Reshaping an antibody against a crAss001_48 related protein

The starting design is an antibody Fv modelled against the helices of its target, a crAss001_48 related protein from Limosilactobacillus.

Target sequence: MSNKELLDKIMVEKADLDSKLGRLEKFIRSSKFYDLLLQHRHVLLEQYKAMGSYSVALLERIILVRQEMGVFGNEDNRPSEYVSNTEEK

Starting design: VH: EVQLLESGGGLVQPGGSLRLSCAASGITFNEENSMYWVRQAPGKGLEWIGSIRFFGGPFTYYADSAKGRFTISRDNSKNTLYLQMNSLRAEDTAVYYCARGRVVGRWALDLWGQGTLVTVSS VL: DIQMTQSPSSLSASVGDRVTITCQASESVDSNYLAWYQQKPGKAPKLLIYRASSLQSGVPSRFSGSGSGTDFTLTISSLQPEDFATYYCQQNNIFLFNSSTFGGGTKVEIK

The predicted pose of the binder on its target:
């Protein structure tokens, strides 16, 4: 699988996850959330945190694959702050 | 060359309104970044006021002390973040900082402006 | 809301001392979202440690962070004259909505 094919797949996966994450966030922030039993509320909050962490990981994978494909424009002078892999040279 | 510059602070009476600006240089408001307003009353500690998360968003979040009174917005053409403050009270007197967090540092505030002073007094 | 309690609120120390500052959360905090800041009078805060234990670029290696759950520690292994400042911990988990919280600060003064 080429880096371009991998990037496209990760971006589609992230977009789908983010759509679900956003809908869950809106529900958790609504008054209807408090109609649920406490056990359900706790588990949904844990689900939300897990989905968020997954989306963060996908974003970091996108960043890494883009770096491997070449220099992407440093939009507004983004610093290279990663200890072991933040510098581009 | 990457910097944040706050402006718009000043003296205002209780019940008044004020709009703060945070001009960003070398930063794009994209999903890798989140922007924050943090204030510090004279002689006191740091207090988070609100943020805008571009990741999966945008979504805005406010501390209880700010909710319903303060609004975060942006103007991408000017690369500027705003804090609209309404119904100001004496306890809102503080230096107001804007700050940036990035996904790589898990949103730790790695860039801060110099702050702008807001004084709410009769 | 998660409360962050720093100890001590102030301390006096000599150059060369080992200094330890603690931050205790009212409930368990994901250490990925725990940070430490240094602030000198009249200046904006400066990031020292992110993700509980990762050193920010340009910060001297005498600074270190540790901890998990509810208890976190910032250590300065050999205090230098430029380290006299106020230190803040922060939890900032973007998946806990209105929950970005700073500790009350620890002022480190020359003995």
């Amino acid at each position: 699988m080429s880096n371009k094919e991998l990037l496209d797949k990760i971006m589609v996966e992230k977009a789908d996850l983010d759509s679900k994450l956003g809908r869950l966030e809106k529900f958790i922030r609504s008054s209807k959330f408090y109609d649920l039993l406490l056990q359900h509320r706790h588990v949904l909050l844990e689900q939300y945190k897990a989905m968020g962490s997954y989306s963060v990981a996908l974003l970091e994978r996108i960043i890494l694959v883009r770096q491997e494909m070449g220099v992407f424009g440093n939009e507004d002078n983004r610093p290279s702050e990663y200890v072991s892999n933040t510098e581009e040279k | 060359e990457v910097q944040l510059l706050e402006s718009g602070g000043g003296l205002v009476q209780p019940g008044g309104s004020l709009r703060l600006s945070c001009a960003a240089s070398g930063i794009t408001f994209n999903e890798e970044n989140s922007m924050y307003w943090v204030r510090q009353a004279p002689g006191k500690g740091l207090e988070w006021i609100g943020s805008i998360r571009f990741f999966g968003g945008p979504f805005t979040y406010y501390a209880d002390s700010a909710k319903g009174r303060f609004t975060i917005s942006r103007d991408n053409s000017k690369n500027t973040l705003y804090l609209q403050m309404n119904s100001l009270r004496a306890e809102d007197t503080a230096v107001y900082y804007c700050a940036r967090g990035r996904v790589v540092g898990r949103w730790a505030l790695d860039l801060w402006g110099q702050g702008t002073l807001v004084t709410v007094s009769s | 809301d998660i409360q962050m309690t720093q100890s001590p609120s102030s301390l006096s120390a000599s150059v060369g001392d080992r200094v330890t500052i603690t931050c205790q959360a009212s409930e368990s905090v994901d250490s990925n979202y725990l940070a430490w800041y240094q602030q000198k009078p009249g200046k904006a805060p400066k990031l020292l440690i992110y993700r509980a234990s990762s050193l920010q670029s340009g910060v001297p290696s005498r600074f270190s962070g540790s901890g998990s759950g509810t208890d976190f520690t910032l250590t300065i292994s050999s205090l230098q004259p430029e380290d006299f400042a106020t230190y803040y911990c922060q939890q900032n988990n973007i998946f806990l909505f209105n929950s970005s919280t700073f500790g009350g600060g620890t002022k480190v003064e020359i003995k």

Nothing here was measured: every structure and every effect on binding is a prediction. Numbering runs sequentially along each chain, without an antibody scheme. Antibody residues are marked heavy or light, and all others belong to the target.

Heavy F55, V103 and R106 gather around target V56 and L59, while light F95 and F97 flank target Y48. Salt bridges join heavy E31, R53 and R106 to target K14, E25 and E60, respectively. Each mutant is compared with the parent sequence, meaning the best design so far.

Heavy G56, in CDR-H2, only grazes target D18. Is the G56A mutant predicted to be the better binder? Yes, and it becomes the parent sequence. The alanine rests against D18, and in the shifted pose heavy E32 reaches target L59 while heavy F59 reaches target G22 and K26. The added methyl group may fill a small gap or steady the loop.

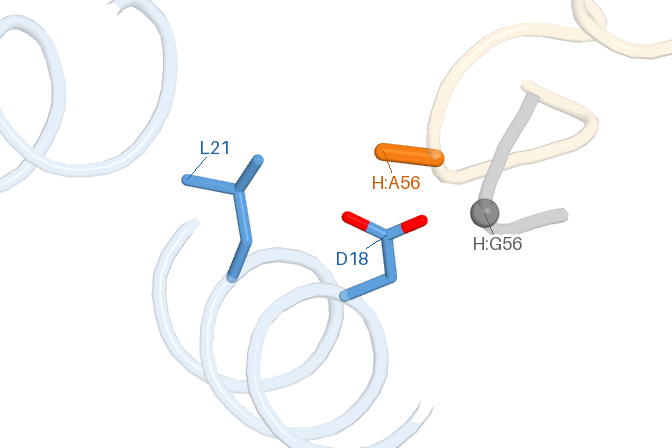
Heavy G56A is shown near target D18 and L21, with the old side chain gray, the new one orange and target residues blue. Throughout, dashed lines are the polar contacts of just the one model drawn; the description keeps to bonds found in a majority of the models.

Heavy T60, also in CDR-H2, hydrogen-bonds through its backbone to target R29. Can you tell me if T60L compromises binding? Predicted binding is about the same, and the parent sequence stays. Leucine keeps the bond, which probably depends little on the side chain.

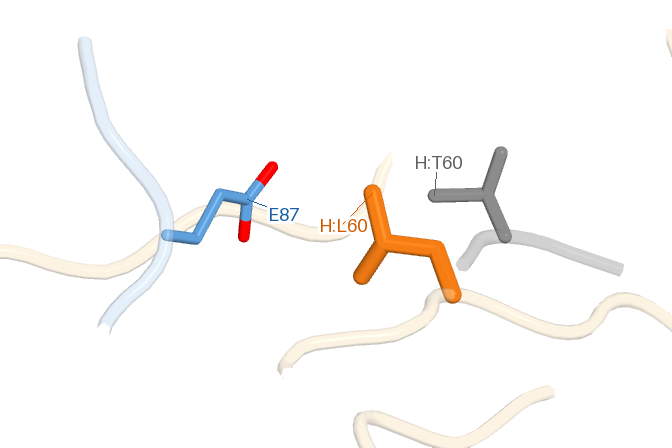
Heavy T60L is shown with target E87.

Heavy E32 in CDR-H1 lies against target L59 and I63, and heavy F55 in CDR-H2 against target S55, V56 and L59. Is a mutant with E32A and F55N worse at binding than the parent sequence? Yes, it is predicted to be far worse. The alanine keeps only I63, the asparagine merely brushes K14 and D18, and the shifted antibody loses contacts with Y48 and R29. Lost nonpolar packing is a plausible cause, though the two changes cannot be separated.

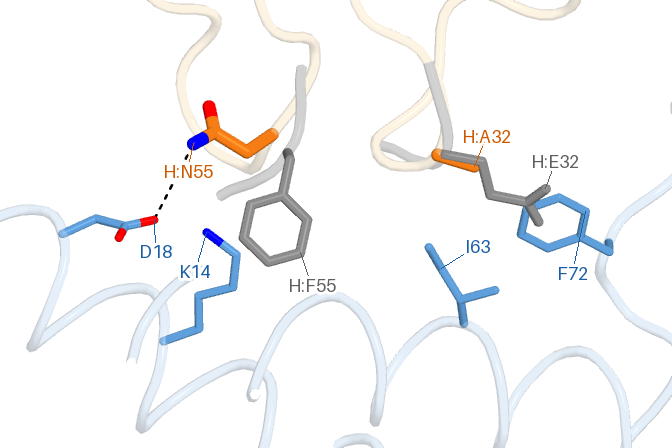
Heavy F55N and E32A are shown with target K14, D18, I63 and F72, the old binder overlaid on the new pose.

Heavy G26 in CDR-H1 has no lasting target contact, whereas heavy F55 covers the patch around target V56. Do G26S and F55D together compromise recognition? Yes, modelled recognition suffers greatly. The aspartate touches target L59 and forms a salt bridge and a backbone hydrogen bond with K14, but the pose moves and heavy E31 loses its own bridge to that lysine. Placing a charge beside nonpolar surface may be the larger cost, although the serine could contribute.

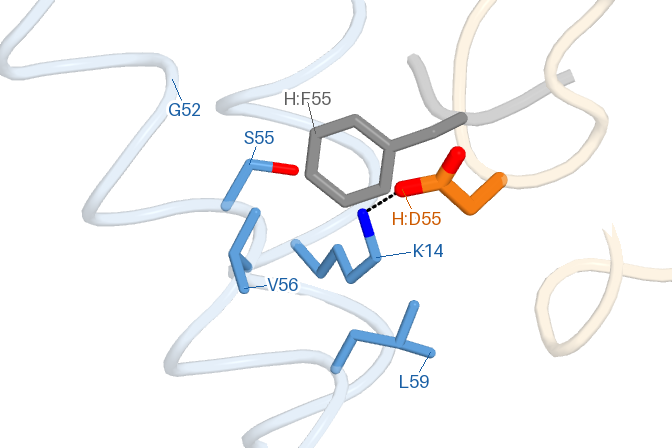
Heavy F55D is shown with target K14, S55, V56 and L59.

Light F95, in CDR-L3, sits against target Y48, G52 and V56. Is F95H predicted to make the better binder? No, it is predicted worse. The pose shifts, and histidine keeps G52 and makes a backbone hydrogen bond to Y48 but leaves V56. The smaller, more polar ring probably covers this surface less well.

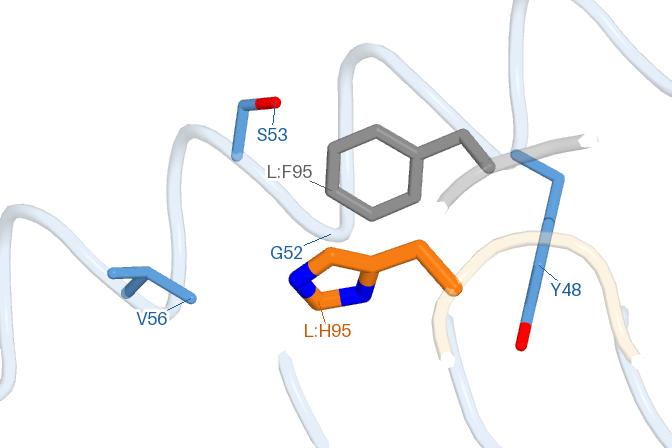
Light F95H is shown with target Y48, G52, S53 and V56.

Heavy F55Y adds a hydroxyl to the ring touching target S55, V56 and L59. Can you tell me if it compromises binding? Yes, predicted binding weakens. Tyrosine retains those contacts, reaches K14 and hydrogen-bonds to S55 and the V56 backbone. However, the pose shifts and heavy E31 and E32 lose packing on the target, so accommodating the hydroxyl may cost more than its bonds return.

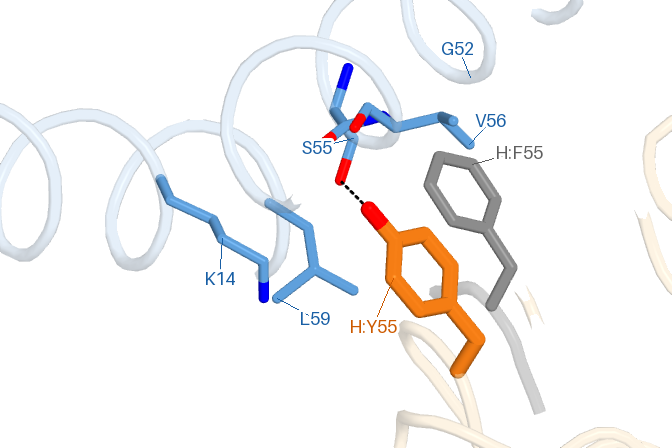
Heavy F55Y is shown with target K14, S55, V56 and L59.

Heavy F55L replaces that same ring on target S55, V56 and L59 with a branched side chain. Is this mutant worse at binding than the parent sequence? No, it is predicted better, and the change is carried forward. Leucine itself contacts only V56, but as the pose adjusts, heavy A56, F59 and V103 gain target L21, R29 and V56, respectively. A smaller side chain that remains nonpolar seems to let its neighbours settle in.

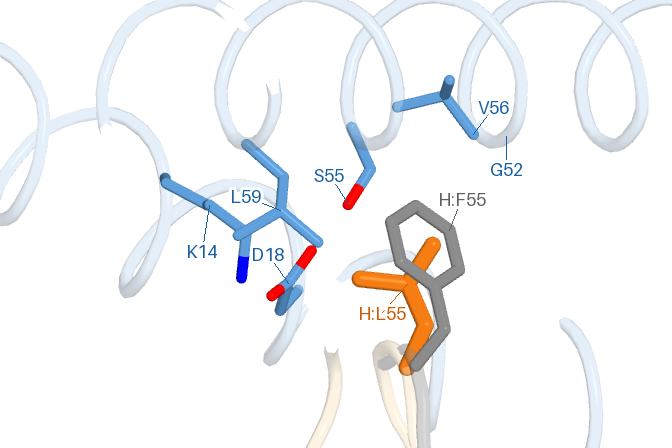
Heavy F55L is shown with target K14, D18, S55, V56 and L59.

In CDR-H3, heavy R102 leans on target Y82 and heavy W107 on target V56. Do R102Y and W107F compromise recognition? No, predicted recognition improves, and both enter the parent sequence. Tyrosine lies along the target loop at N77, R78 and P79, while phenylalanine only skims V56. The broader loop contact could explain the gain, but neither change is tested alone.

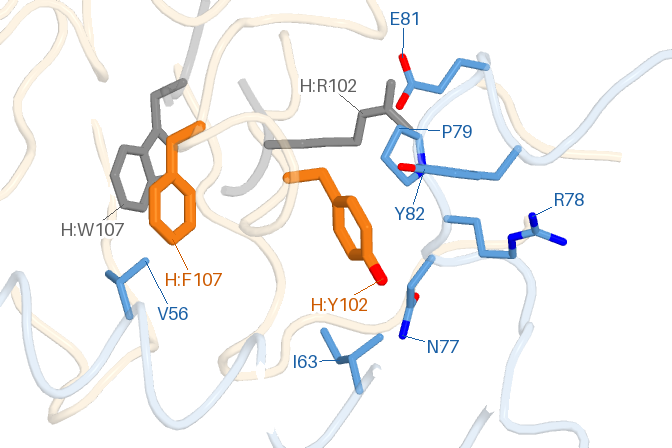
Heavy R102Y and W107F are shown with target V56, N77, R78, P79 and Y82.

Heavy F59 in CDR-H2 spans target G22, E25, K26 and R29, and heavy R100 in CDR-H3 hydrogen-bonds to the backbone of target R78. Is the mutant with F59R and R100D predicted to bind better? No, it is predicted far worse. It cannot be placed reliably on the target, so its contacts offer no explanation. Giving up a helix contact and a loop contact together may be too much.

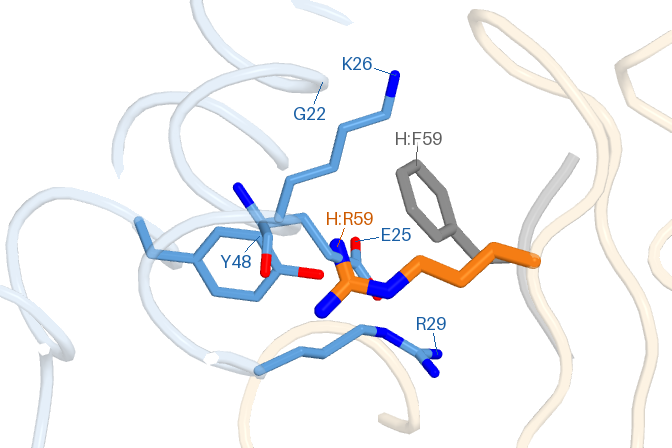
Heavy F59R is overlaid on the earlier pose, near target G22, E25, K26 and R29.

Heavy R53 in CDR-H2 forms a salt bridge with target E25 and a hydrogen bond with Y48, while light F95 now touches target L21, Y48, K49, G52 and V56. Can you tell me if heavy R53L with light F95T compromises binding? Yes, predicted binding falls sharply. Leucine finds no stable partner, and threonine retains only G52. Both the polar links and the aromatic cover around Y48 disappear, and either loss could matter.

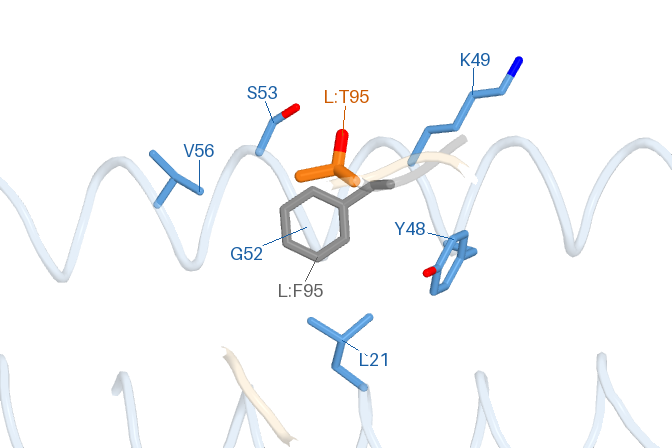
Light F95T is shown with target L21, Y48, K49, G52 and V56.

Heavy E32 rests on target L59 and I63. Is E32V worse at binding than the parent sequence? Yes, it is predicted far worse. No dependable pose emerges, leaving the cause uncertain. Valine might seem suited to these nonpolar partners, but it may lack glutamate's reach or distort the loop.

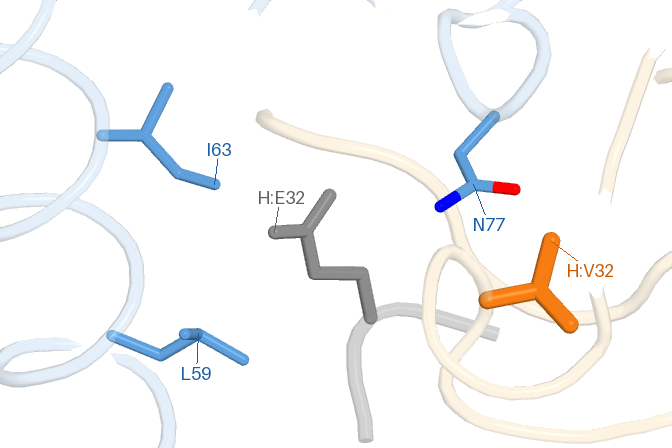
Heavy E32V is overlaid on the earlier pose, near target L59, I63 and N77.

Heavy G26 now brushes target D76 and N77, and heavy L55 meets target S55 and V56. Do G26R and L55K compromise recognition? Yes, computed recognition is far poorer. The mutant has no trustworthy placement to inspect. Lysine at heavy position 55 would fit the pattern of polar residues faring badly there, though the arginine may share responsibility.

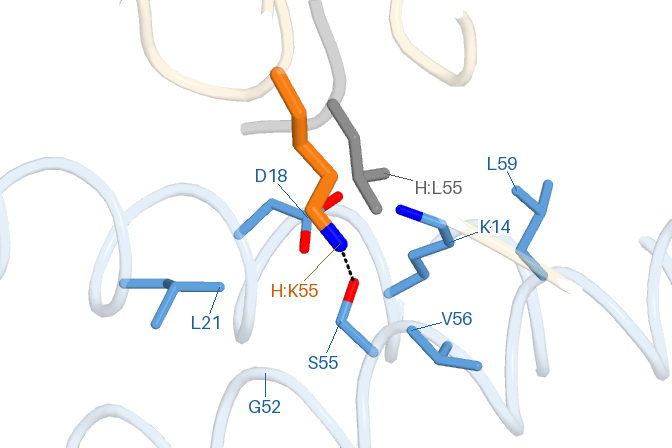
Heavy L55K is shown with target K14, D18, S55, V56 and L59.

Heavy T28, in CDR-H1, hydrogen-bonds to target N77 through both backbone and side chain. Is T28N predicted to be the better binder? No, it is predicted far worse. Asparagine makes no lasting contact, the pose moves, and heavy R106 loses its salt bridge to target E60. The bonds to N77 probably require threonine's particular geometry as well as its polarity.

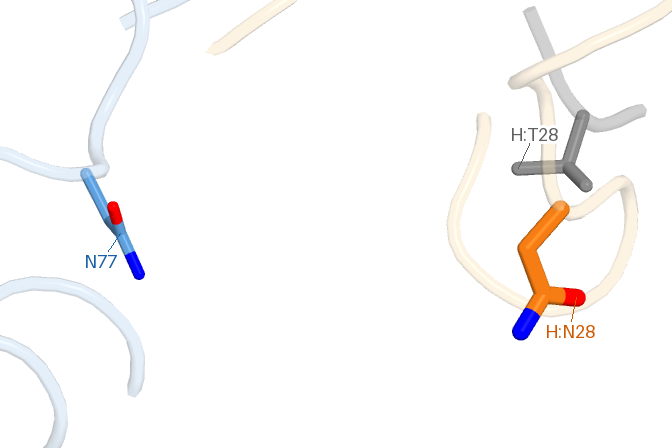
Heavy T28N is shown with target N77.

Heavy F59 lies across target G22, E25, K26 and R29. Can you tell me if F59L compromises binding? Yes, binding is expected to weaken. Leucine reaches only E25, suggesting that a broad, flat ring better covers the helix beside the small G22.

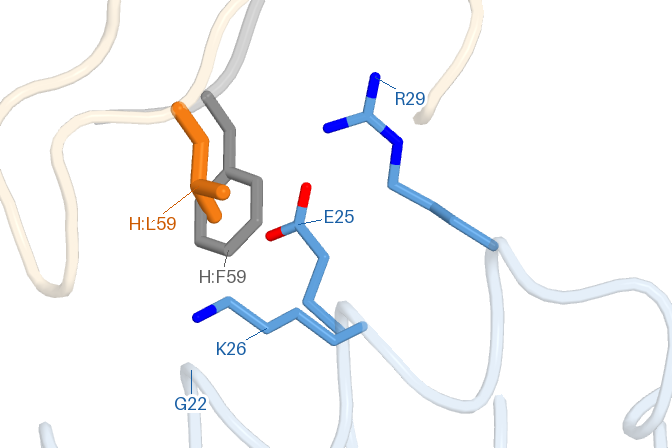
Heavy F59L is shown with target G22, E25, K26 and R29.

Heavy F59G removes the side chain from that same stretch of target helix. Is this mutant worse at binding than the parent sequence? Yes, by a large predicted margin. Glycine holds no steady contact, and the shifted pose breaks the bond from heavy T60 to target R29. The decline from phenylalanine through leucine to glycine suggests that coverage matters here.

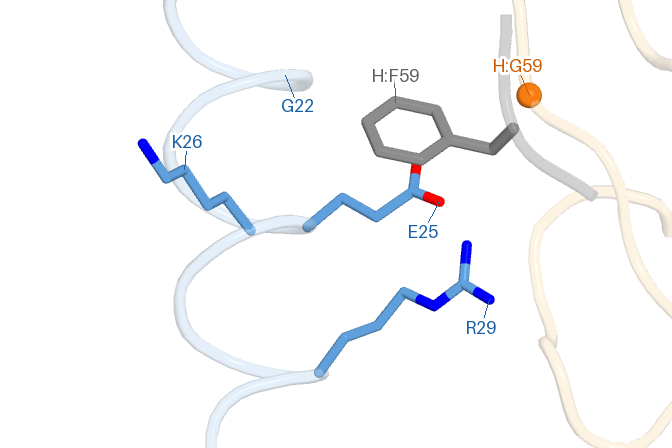
Heavy F59G is shown with target G22, E25, K26 and R29.

Heavy G26 sits just within reach of target D76 and N77. Does G26F compromise recognition? No, predicted recognition is essentially unaffected, and the parent sequence is retained. The ring only grazes D76 and R78, so this edge position appears to have room to spare but little to grip.

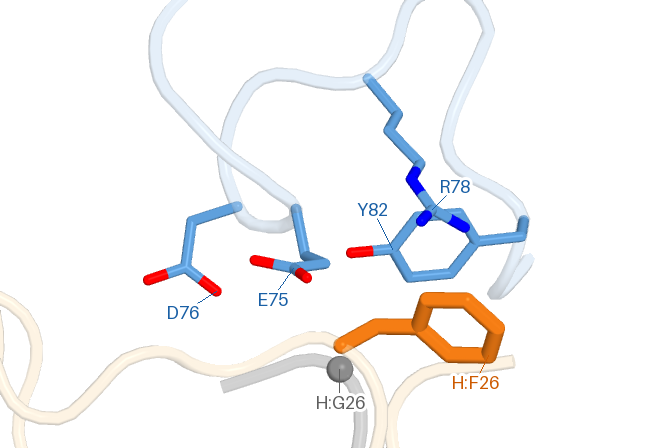
Heavy G26F is shown with target E75, D76, R78 and Y82.

Heavy A56 nestles against target D18 and L21, and light S57 in CDR-L2 touches target E81. Is the mutant with heavy A56H and light S57N predicted to bind better? No, it is predicted far worse. Histidine adds hydrogen bonds to target D18 and S55, but heavy L55 loses target V56 and the asparagine scarcely reaches E81. Histidine may crowd its neighbour, although the light chain change could also contribute.

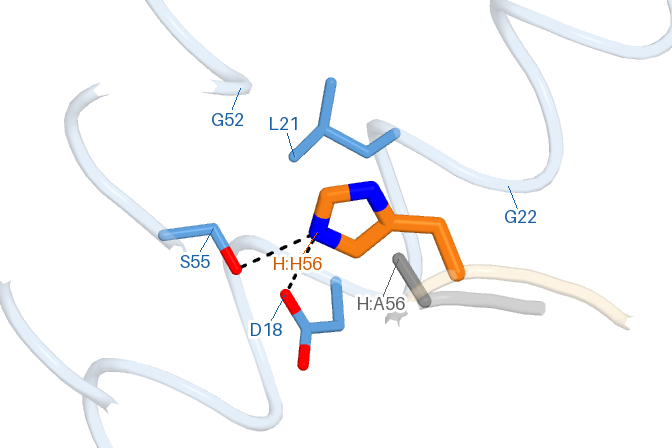
Heavy A56H is shown with target D18, L21 and S55.

The best design overall carries heavy G56A, F55L, R102Y and W107F. It is predicted to bind far better than the starting design, with a confidently modelled interface.

Final design: VH: EVQLLESGGGLVQPGGSLRLSCAASGITFNEENSMYWVRQAPGKGLEWIGSIRFLAGPFTYYADSAKGRFTISRDNSKNTLYLQMNSLRAEDTAVYYCARGYVVGRFALDLWGQGTLVTVSS VL: DIQMTQSPSSLSASVGDRVTITCQASESVDSNYLAWYQQKPGKAPKLLIYRASSLQSGVPSRFSGSGSGTDFTLTISSLQPEDFATYYCQQNNIFLFNSSTFGGGTKVEIK

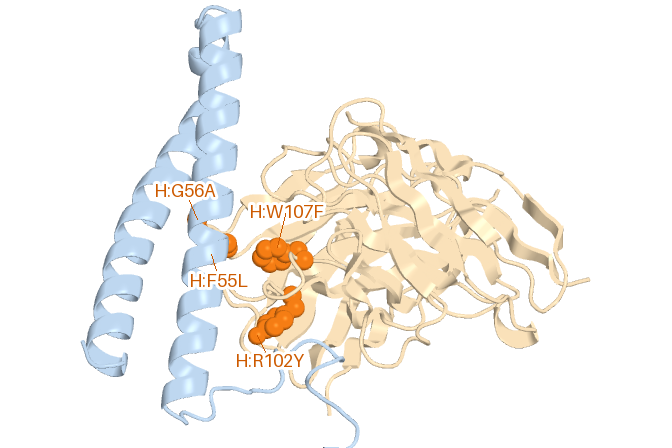
The final complex is shown with the target pale blue, the binder pale orange and side chains that differ from the start as orange spheres.

What does this target want from a binder? On its helices, the predictions favor a close nonpolar fit: leucine at heavy 55 beside target V56, a small alanine at heavy 56 beside target D18 and L21, and phenylalanine at both heavy 59 and light 95. They also favor keeping heavy E32 against target L59 and I63, and heavy T28 bonded to N77 in the target loop. Heavy R53 at target E25, heavy R100 and Y102 along the loop, and heavy F107 belong to the favored design too, though the evidence for them comes only from paired changes.

Heavy 26 and 60 each accept a larger nonpolar residue without predicted benefit. The predictions disfavor polar or charged side chains at heavy 55, smaller ones at heavy 59 or light 95, and possibly bulk at heavy 56. A new hydrogen bond or salt bridge is not expected to help here when neighbouring residues lose their hold to make way for it.